Side-chain substitutions in a nanobody against a bacterial MPN domain protein

The target was an MPN domain-containing protein from bacteria, with this sequence: MELTSIIEVIRIKQEIREEMVALEHATLRSPACARSIAAPFIADDDREVFLVIMLNTKNRVIGVHRAHVGSVNSSIVHPREVFKCAILNNASCLVVCHQHPSGDPTPSREDIEVTERLHEAGQLVGIPVLDHLILGADESYVSMKQRGYMG

The binder was a nanobody (VHH), which began as: EVQLLESGGGEVQPGGSLRLSCAASGFTISDDEMSWYRQAPGKQREWVSVINDFGYTRYAESVKGRFTISRDNAKNTLYLQMSSLRAEDTAVYYCVREEQFYLGLRFINRQYWGQGTLVTVKP

Predicted complex (target, then binder):
Amino acid sequence: MELTSIIEVIRIKQEIREEMVALEHATLRSPACARSIAAPFIADDDREVFLVIMLNTKNRVIGVHRAHVGSVNSSIVHPREVFKCAILNNASCLVVCHQHPSGDPTPSREDIEVTERLHEAGQLVGIPVLDHLILGADESYVSMKQRGYMG
Amino acid sequence: EVQLLESGGGEVQPGGSLRLSCAASGFTISDDEMSWYRQAPGKQREWVSVINDFGYTRYAESVKGRFTISRDNAKNTLYLQMSSLRAEDTAVYYCVREEQFYLGLRFINRQYWGQGTLVTVKP
């Protein structure tokens, strides 16, 4: 039996949360700044969180979205889940982040695959992924952009 | 203007210790990564150690356990405490500011180098 109703998207609303970190890092200048912005949205979670930081044309943070909670791999972190909020919020570019619960930010093969896929999707959609940060223990991180995995 | 002024180099016997200092001006050292590099005569420059803006430290395997990087934010000064020095540690040691930032969609890693200070470990 086919569905007889159609969902029409009329309006999408944002929930505005004011965080002291977001105010202090309104402009995302560097990977270290991105880590500071990401930390409150990932902290106190035992599970992997894949976070999307949406930026305007001046690299100011316009929103943060938790795109996935749980194991991160290329088939679960799909571009449509990363970009749908970015498109609706008129983001100019993104930074994406996730943590390794092990505390070791060394990229896995799947991290590299996710990075390449999101890079390619961002180029096609017109919302480039500026960087992908892998967060570890003791404020350690790896920038996939610095490592050359994003062009 | 960014300036990095190294000091504390000199001659030392094997097994001895030295503390290098790097006085920084024109920026706040706690805002950036700071590194030590060295260059032995006739060799390429090699990375020695780094301290990031949150105080996390890393070391080259050749110096791990013997060298300690630190900083004094009040004095805007970077340090390298060297112990158990060996002949192969003889080099000019450089203080380096690692300014890492995004410019539009580009990632920029800009290095600012000091003049260097010579450490000589006598055979």

The site on the target combined loops around Arg29, Asn59, Thr106 and Glu139, strands bearing Cys93, Asp131 and Val142, and helices bearing Pro31, Gln146 and Arg147. Numbering runs sequentially along each chain and follows no antibody scheme. All structures were predicted, and every verdict on binding was computed from their interfaces rather than measured.

The first candidate had methionine in place of Tyr102, aspartate in place of Leu105 and tryptophan in place of Phe107, all in the binder's CDR3 loop. Their original contacts were unknown, because the starting nanobody could not be placed reliably on the target. Together the substitutions were predicted to weaken binding. The candidate's placement was also uncertain, so no structural reason could be given.

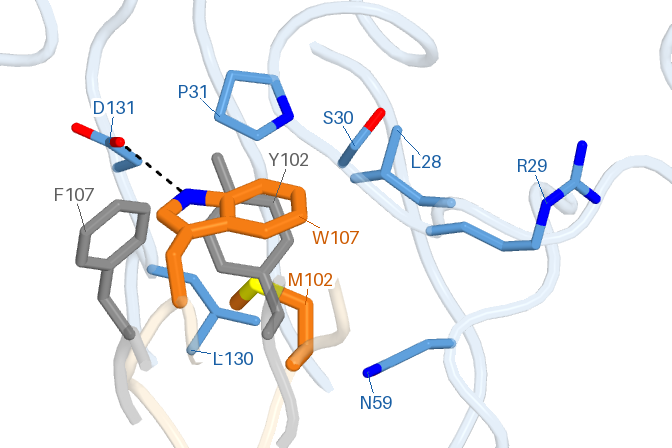
Methionine at 102 and tryptophan at 107 near target Arg29, Pro31 and Asp131, with old side chains gray, new ones orange and target residues blue. Only one of the repeated predictions is pictured each time, with dashes for its possible hydrogen bonds; the description keeps to bonds found in a majority of the models.

Aspartate in place of Asn109, another CDR3 residue with no known partner, exchanged an amide for a negative charge. This was predicted to be harmful. No dependable model of the complex emerged to explain why.

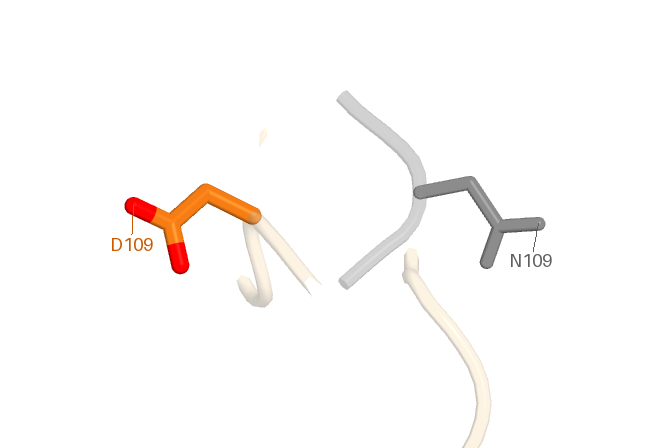
Aspartate in place of Asn109, with no target residue near enough to be drawn.

Arginine in place of Tyr102 put a flexible, positive side chain where the starting binder had an aromatic ring. Binding was predicted to weaken, and the contacts again could not be assigned.

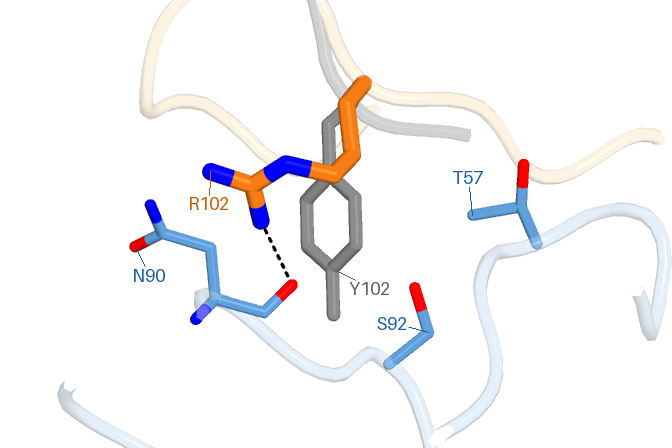
Arginine in place of Tyr102, with target Thr57, Asn90 and Ser92.

Leucine in place of Phe54, in CDR2, was paired with histidine in place of Tyr102, making two of the binder's side chains smaller. The pair was predicted to be harmful and left the binding orientation unresolved. The starting sequence remained the working design.

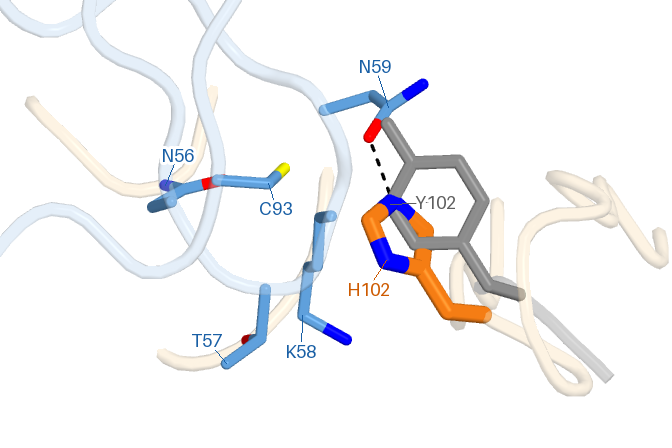
Histidine in place of Tyr102, with target Thr57, Asn59 and Cys93.

The next candidate carried valine in place of Gln100 and tyrosine in place of Phe101, CDR3 neighbors without established contacts. It was predicted to strengthen binding and became the working design. The nanobody now took a credible position, with its Val100 against target Pro31 and its Tyr101 just brushing target Arg29 and Ser30. A small nonpolar side chain plausibly suited the proline ring, although the two substitutions were never separated.

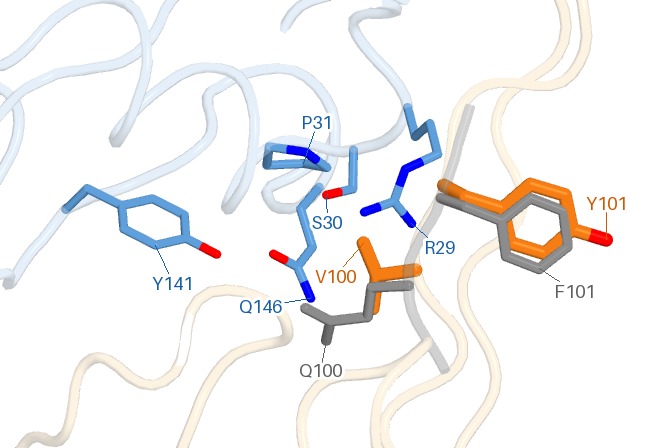
Valine at 100 and tyrosine at 101, with target Arg29, Ser30, Pro31 and Gln146.

Lysine in place of Tyr102 was then combined with glutamine in place of Gly104. The tyrosine had rested against target Leu28 through Pro31, Leu130 and Asp131, with a hydrogen bond to Asp131 and a backbone-to-backbone bond to Arg29. The glycine had made a backbone hydrogen bond to target Asn59. The combination was predicted to weaken binding greatly, and the nanobody could no longer be placed with confidence. Lysine may have filled the ring's space poorly, or glutamine may have crowded the loop.

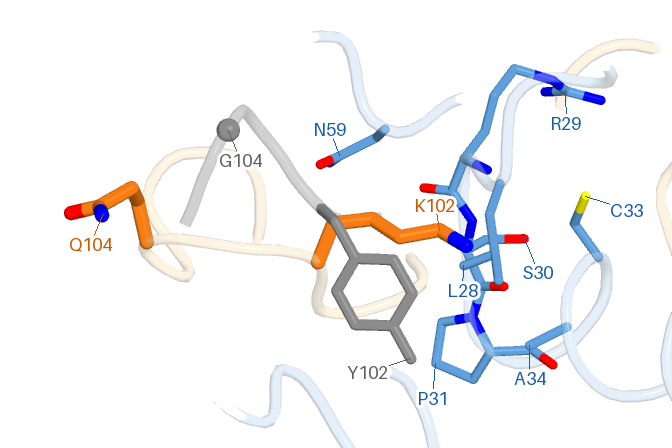
Lysine at 102 and glutamine at 104, with target Leu28, Arg29, Pro31 and Asn59.

Glutamine in place of Asp53 neutralized a CDR2 residue that had formed a salt bridge with target Arg29. The substitution was predicted to be helpful and was kept. The glutamine made a hydrogen bond to target Ser30 instead. An exposed salt bridge can contribute little once the cost of shedding water is paid, which may explain why a longer, neutral side chain served better.

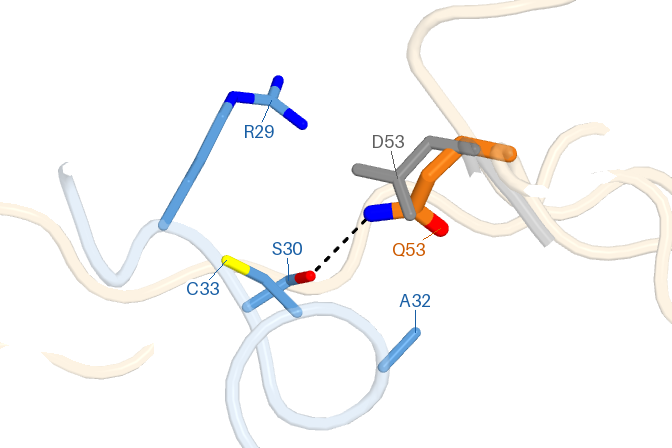
Glutamine in place of Asp53, with target Arg29, Ser30, Ala32 and Cys33.

Three CDR2 substitutions came together: proline in place of Val50, lysine in place of Phe54 and threonine in place of Arg58. The valine had lacked a consistent partner, the phenylalanine had lain against target Cys33 and Ser36, and the arginine had grazed target Asp138 and Ser140. Predicted binding strengthened, and all three entered the working design.

The nanobody shifted, so that its Pro50 met target Arg147, its Lys54 formed a salt bridge with target Glu139, and its Thr58 lay against target Val142. Binder Glu33 moved its hydrogen bond from target Tyr141 to Gln146, binder Tyr56 moved from target Glu139 to Ser140, and binder Trp47 gained contact with target Arg147. The bond from binder Gln53 to target Ser30 disappeared. The benefit probably reflected this whole rearrangement and could not be credited to one substitution.

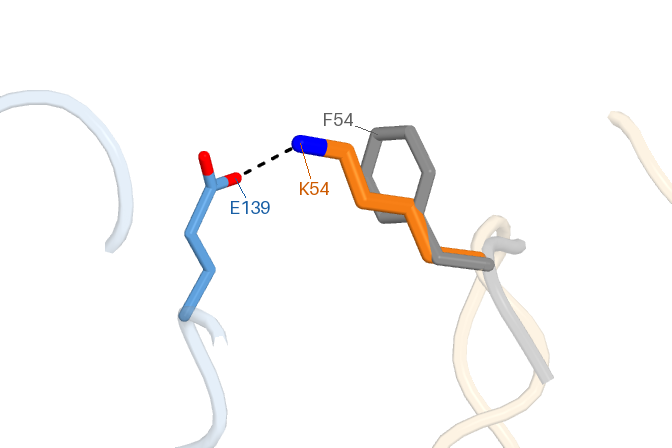
Lysine in place of Phe54, with target Glu139.

Another candidate had lysine in place of Tyr59 in CDR2, with threonine in place of Glu98 and phenylalanine in place of Tyr102 in CDR3. Binder Tyr59 had only skimmed target Thr106, whereas Glu98 had held a hydrogen bond to target Gln146 and a salt bridge to Arg147. Binder Tyr102 had kept its broad contact patch, now including target Val95. The set was predicted to be very harmful.

The lysine found no lasting partner, and the threonine scarcely reached target Gln146. Phenylalanine preserved most of the ring's packing but, lacking a hydroxyl, lost the bond to target Asp131. Binder Glu33, Thr58 and Lys64 also lost contacts. The missing polar interactions were a likely cause, though each substitution's share was unknown.

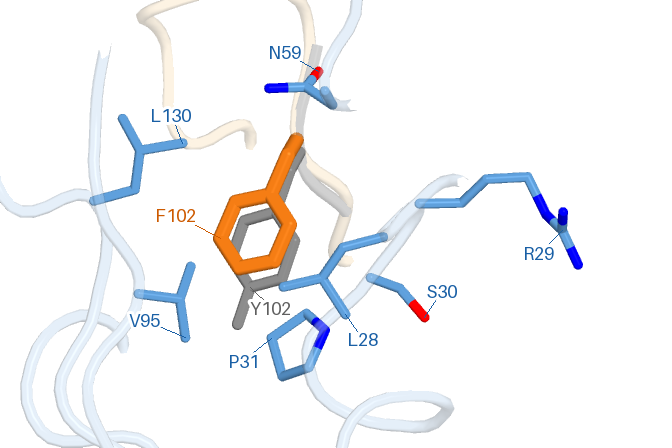
Phenylalanine in place of Tyr102, with target Leu28, Pro31, Val95 and Leu130.

Glutamine in place of Asn109 lengthened a binder side chain that had made only marginal contact with target Gln146. This was predicted to strengthen binding and was carried forward. The glutamine packed against Gln146 and hydrogen-bonded to its backbone, suggesting that one extra methylene brought the amide within reach. Elsewhere, binder Tyr59 gained a backbone hydrogen bond to target Thr106, binder Tyr56 returned from target Ser140 to Glu139, and binder Glu98 lost its bond to target Gln146.

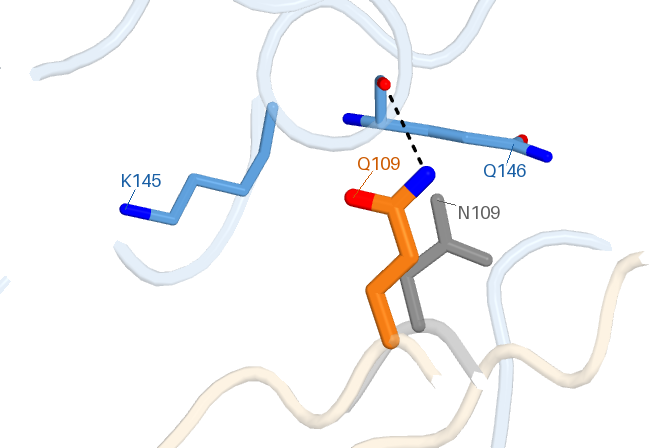
Glutamine in place of Asn109, with target Lys145 and Gln146.

Aspartate in place of Gln109 altered that same partner of target Gln146. A large weakening of binding was predicted. The aspartate hardly touched Gln146, and binder Tyr37, Trp47 and Tyr59 lost their hydrogen bonds to target Arg147, Tyr149 and Thr106, respectively. Aspartate is shorter than glutamine and lacks its hydrogen bond donor. Since it had also fared worse than the similarly sized asparagine, length was probably only part of the reason.

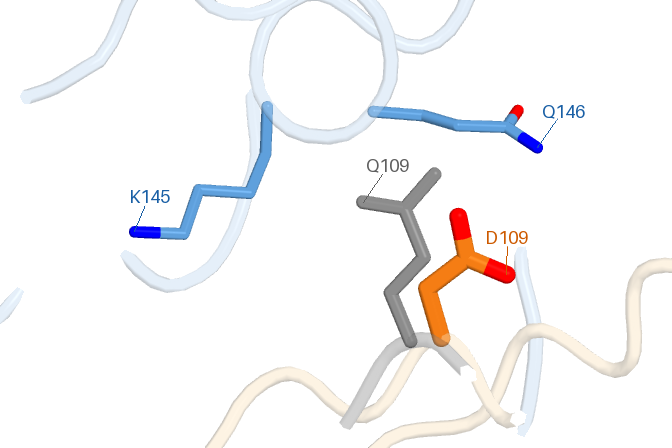
Aspartate in place of Gln109, with target Lys145 and Gln146.

Tyrosine in place of Leu105 enlarged a CDR3 residue that had sat against the target strand at Ser92 and Cys93. The substitution was predicted to be harmless but offered no clear gain, so leucine stayed. Tyrosine packed only against Ser92, while binder Trp47, Lys54 and Lys64 gained packing against target Pro107, Glu139 and Thr106, respectively. These gains may have offset the local loss.

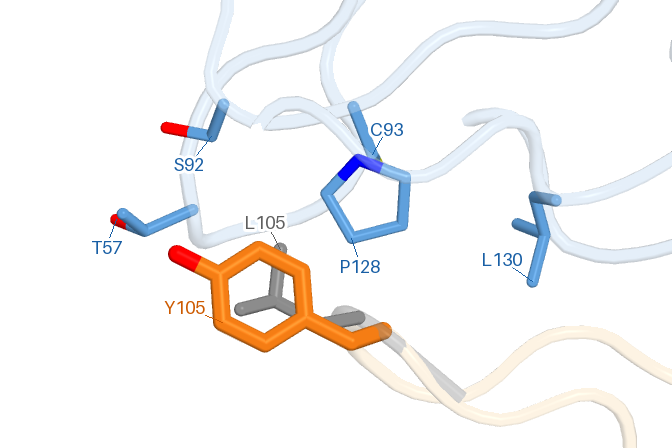
Tyrosine in place of Leu105, with target Thr57, Ser92, Cys93 and Leu130.

Leucine in place of Thr58 changed a CDR2 residue that by then lay against both Pro105 and Val142 of the target. It was predicted to weaken binding. Leucine made only glancing contact with target Thr106 and Val142. Hydrogen bonds from binder Trp47 and Tyr59 were lost, as was the salt bridge from binder Glu98 to target Arg147. The larger side chain probably fitted poorly and displaced its surroundings.

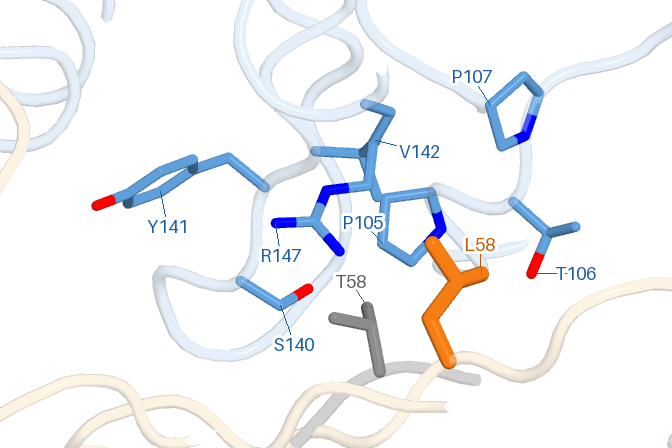
Leucine in place of Thr58, with target Pro105, Thr106, Val142 and Arg147.

Alanine in place of Pro50, aspartate in place of Lys54 and methionine in place of Thr58 were tried together. The old binder residues had engaged target Arg147, Glu139, and Pro105 with Val142, respectively. The predicted effect was severely harmful, and no trustworthy placement remained. Aspartate may have been repelled by Glu139, and methionine may have been too long, but neither explanation was isolated.

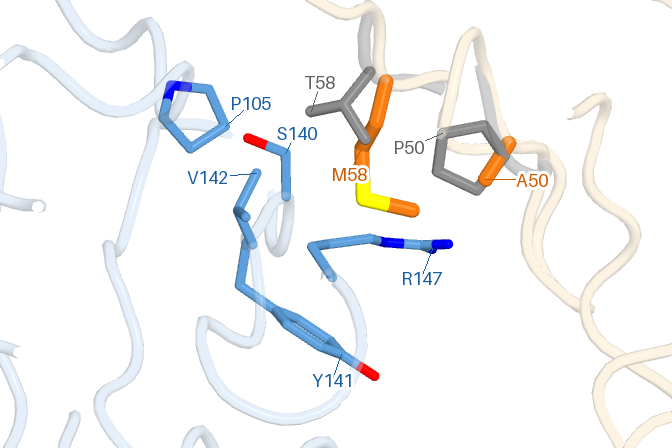
Methionine at 58 and alanine at 50, with target Pro105, Val142 and Arg147.

Tyrosine in place of Val100 introduced a ring where the binder's valine had touched target Pro31 and Gln146. Binding was predicted to weaken sharply. The tyrosine kept both contacts and even added a hydrogen bond to target Tyr141, while binder Tyr56 and Thr58 gained interactions. However, binder Glu33 lost its bonds to target Gln146 and Arg147, and binder Tyr37 lost its bond to that arginine. The ring's bulk apparently disturbed a polar network worth more than the new contacts.

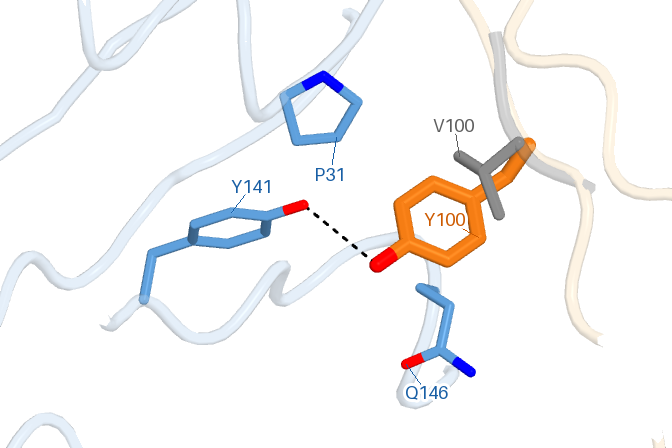
Tyrosine in place of Val100, with target Pro31, Tyr141 and Gln146.

Isoleucine in place of Tyr56 removed a CDR2 ring that had rested on target Asp138 and Glu139. The substitution was predicted to be helpful and was retained. Isoleucine packed against target Glu139 and Ser140, binder Trp47 and Glu61 gained contact with target Val142 and Thr106, respectively, and binder Glu98 recovered its hydrogen bond to target Gln146. The more compact side chain may have let the neighboring surfaces settle closer.

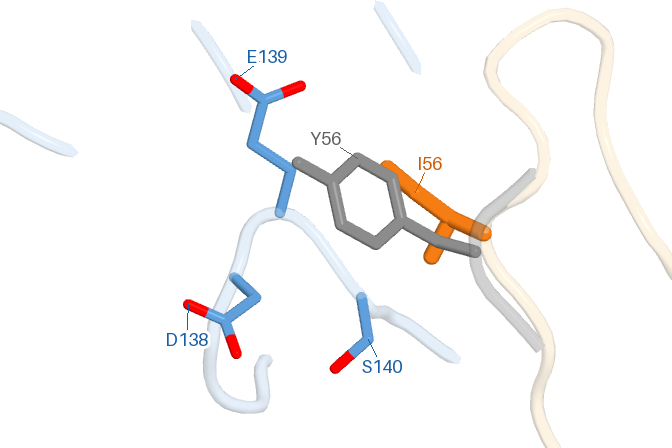
Isoleucine in place of Tyr56, with target Asp138, Glu139 and Ser140.

This candidate was the best overall, with a confidently modelled interface and far better predicted binding than the start. Its sequence was: EVQLLESGGGEVQPGGSLRLSCAASGFTISDDEMSWYRQAPGKQREWVSPINQKGITTYAESVKGRFTISRDNAKNTLYLQMSSLRAEDTAVYYCVREEVYYLGLRFIQRQYWGQGTLVTVKP

It carried the new residues Pro50, Gln53, Lys54, Ile56 and Thr58 in CDR2, and Val100, Tyr101 and Gln109 in CDR3.

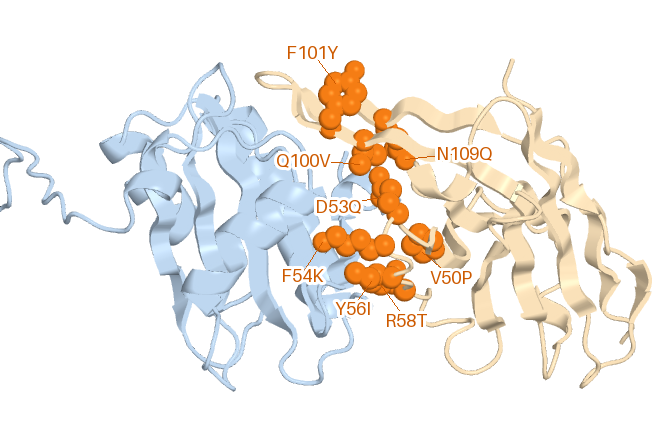
The whole final complex, with the target pale blue, the binder pale orange and side chains that differ from the start as orange spheres.

The predictions favored a binder that surrounded target Gln146 and Arg147 with complementary partners. On the binder, these were the acidic Glu33 and Glu98, the hydrogen-bonding Tyr37 and Gln109, and the packing surfaces of Trp47, Pro50 and Phe107. A second anchor was binder Tyr102, with its ring among target Leu28, Pro31, Val95 and Leu130 and its hydroxyl at Asp131. Beside it, binder Gly104 bonded to target Asn59, and position 105 accepted leucine or tyrosine.

Around these anchors, the predictions favored compact, branched side chains at binder positions 56, 58 and 100 and, on evidence from combined substitutions only, a positive charge at 54 facing target Glu139. They disfavored aspartate at 109, added bulk at 58 or 100, and every candidate that replaced binder Tyr102 or Glu98. A new local contact was a poor trade when it cost the network around target Gln146 and Arg147.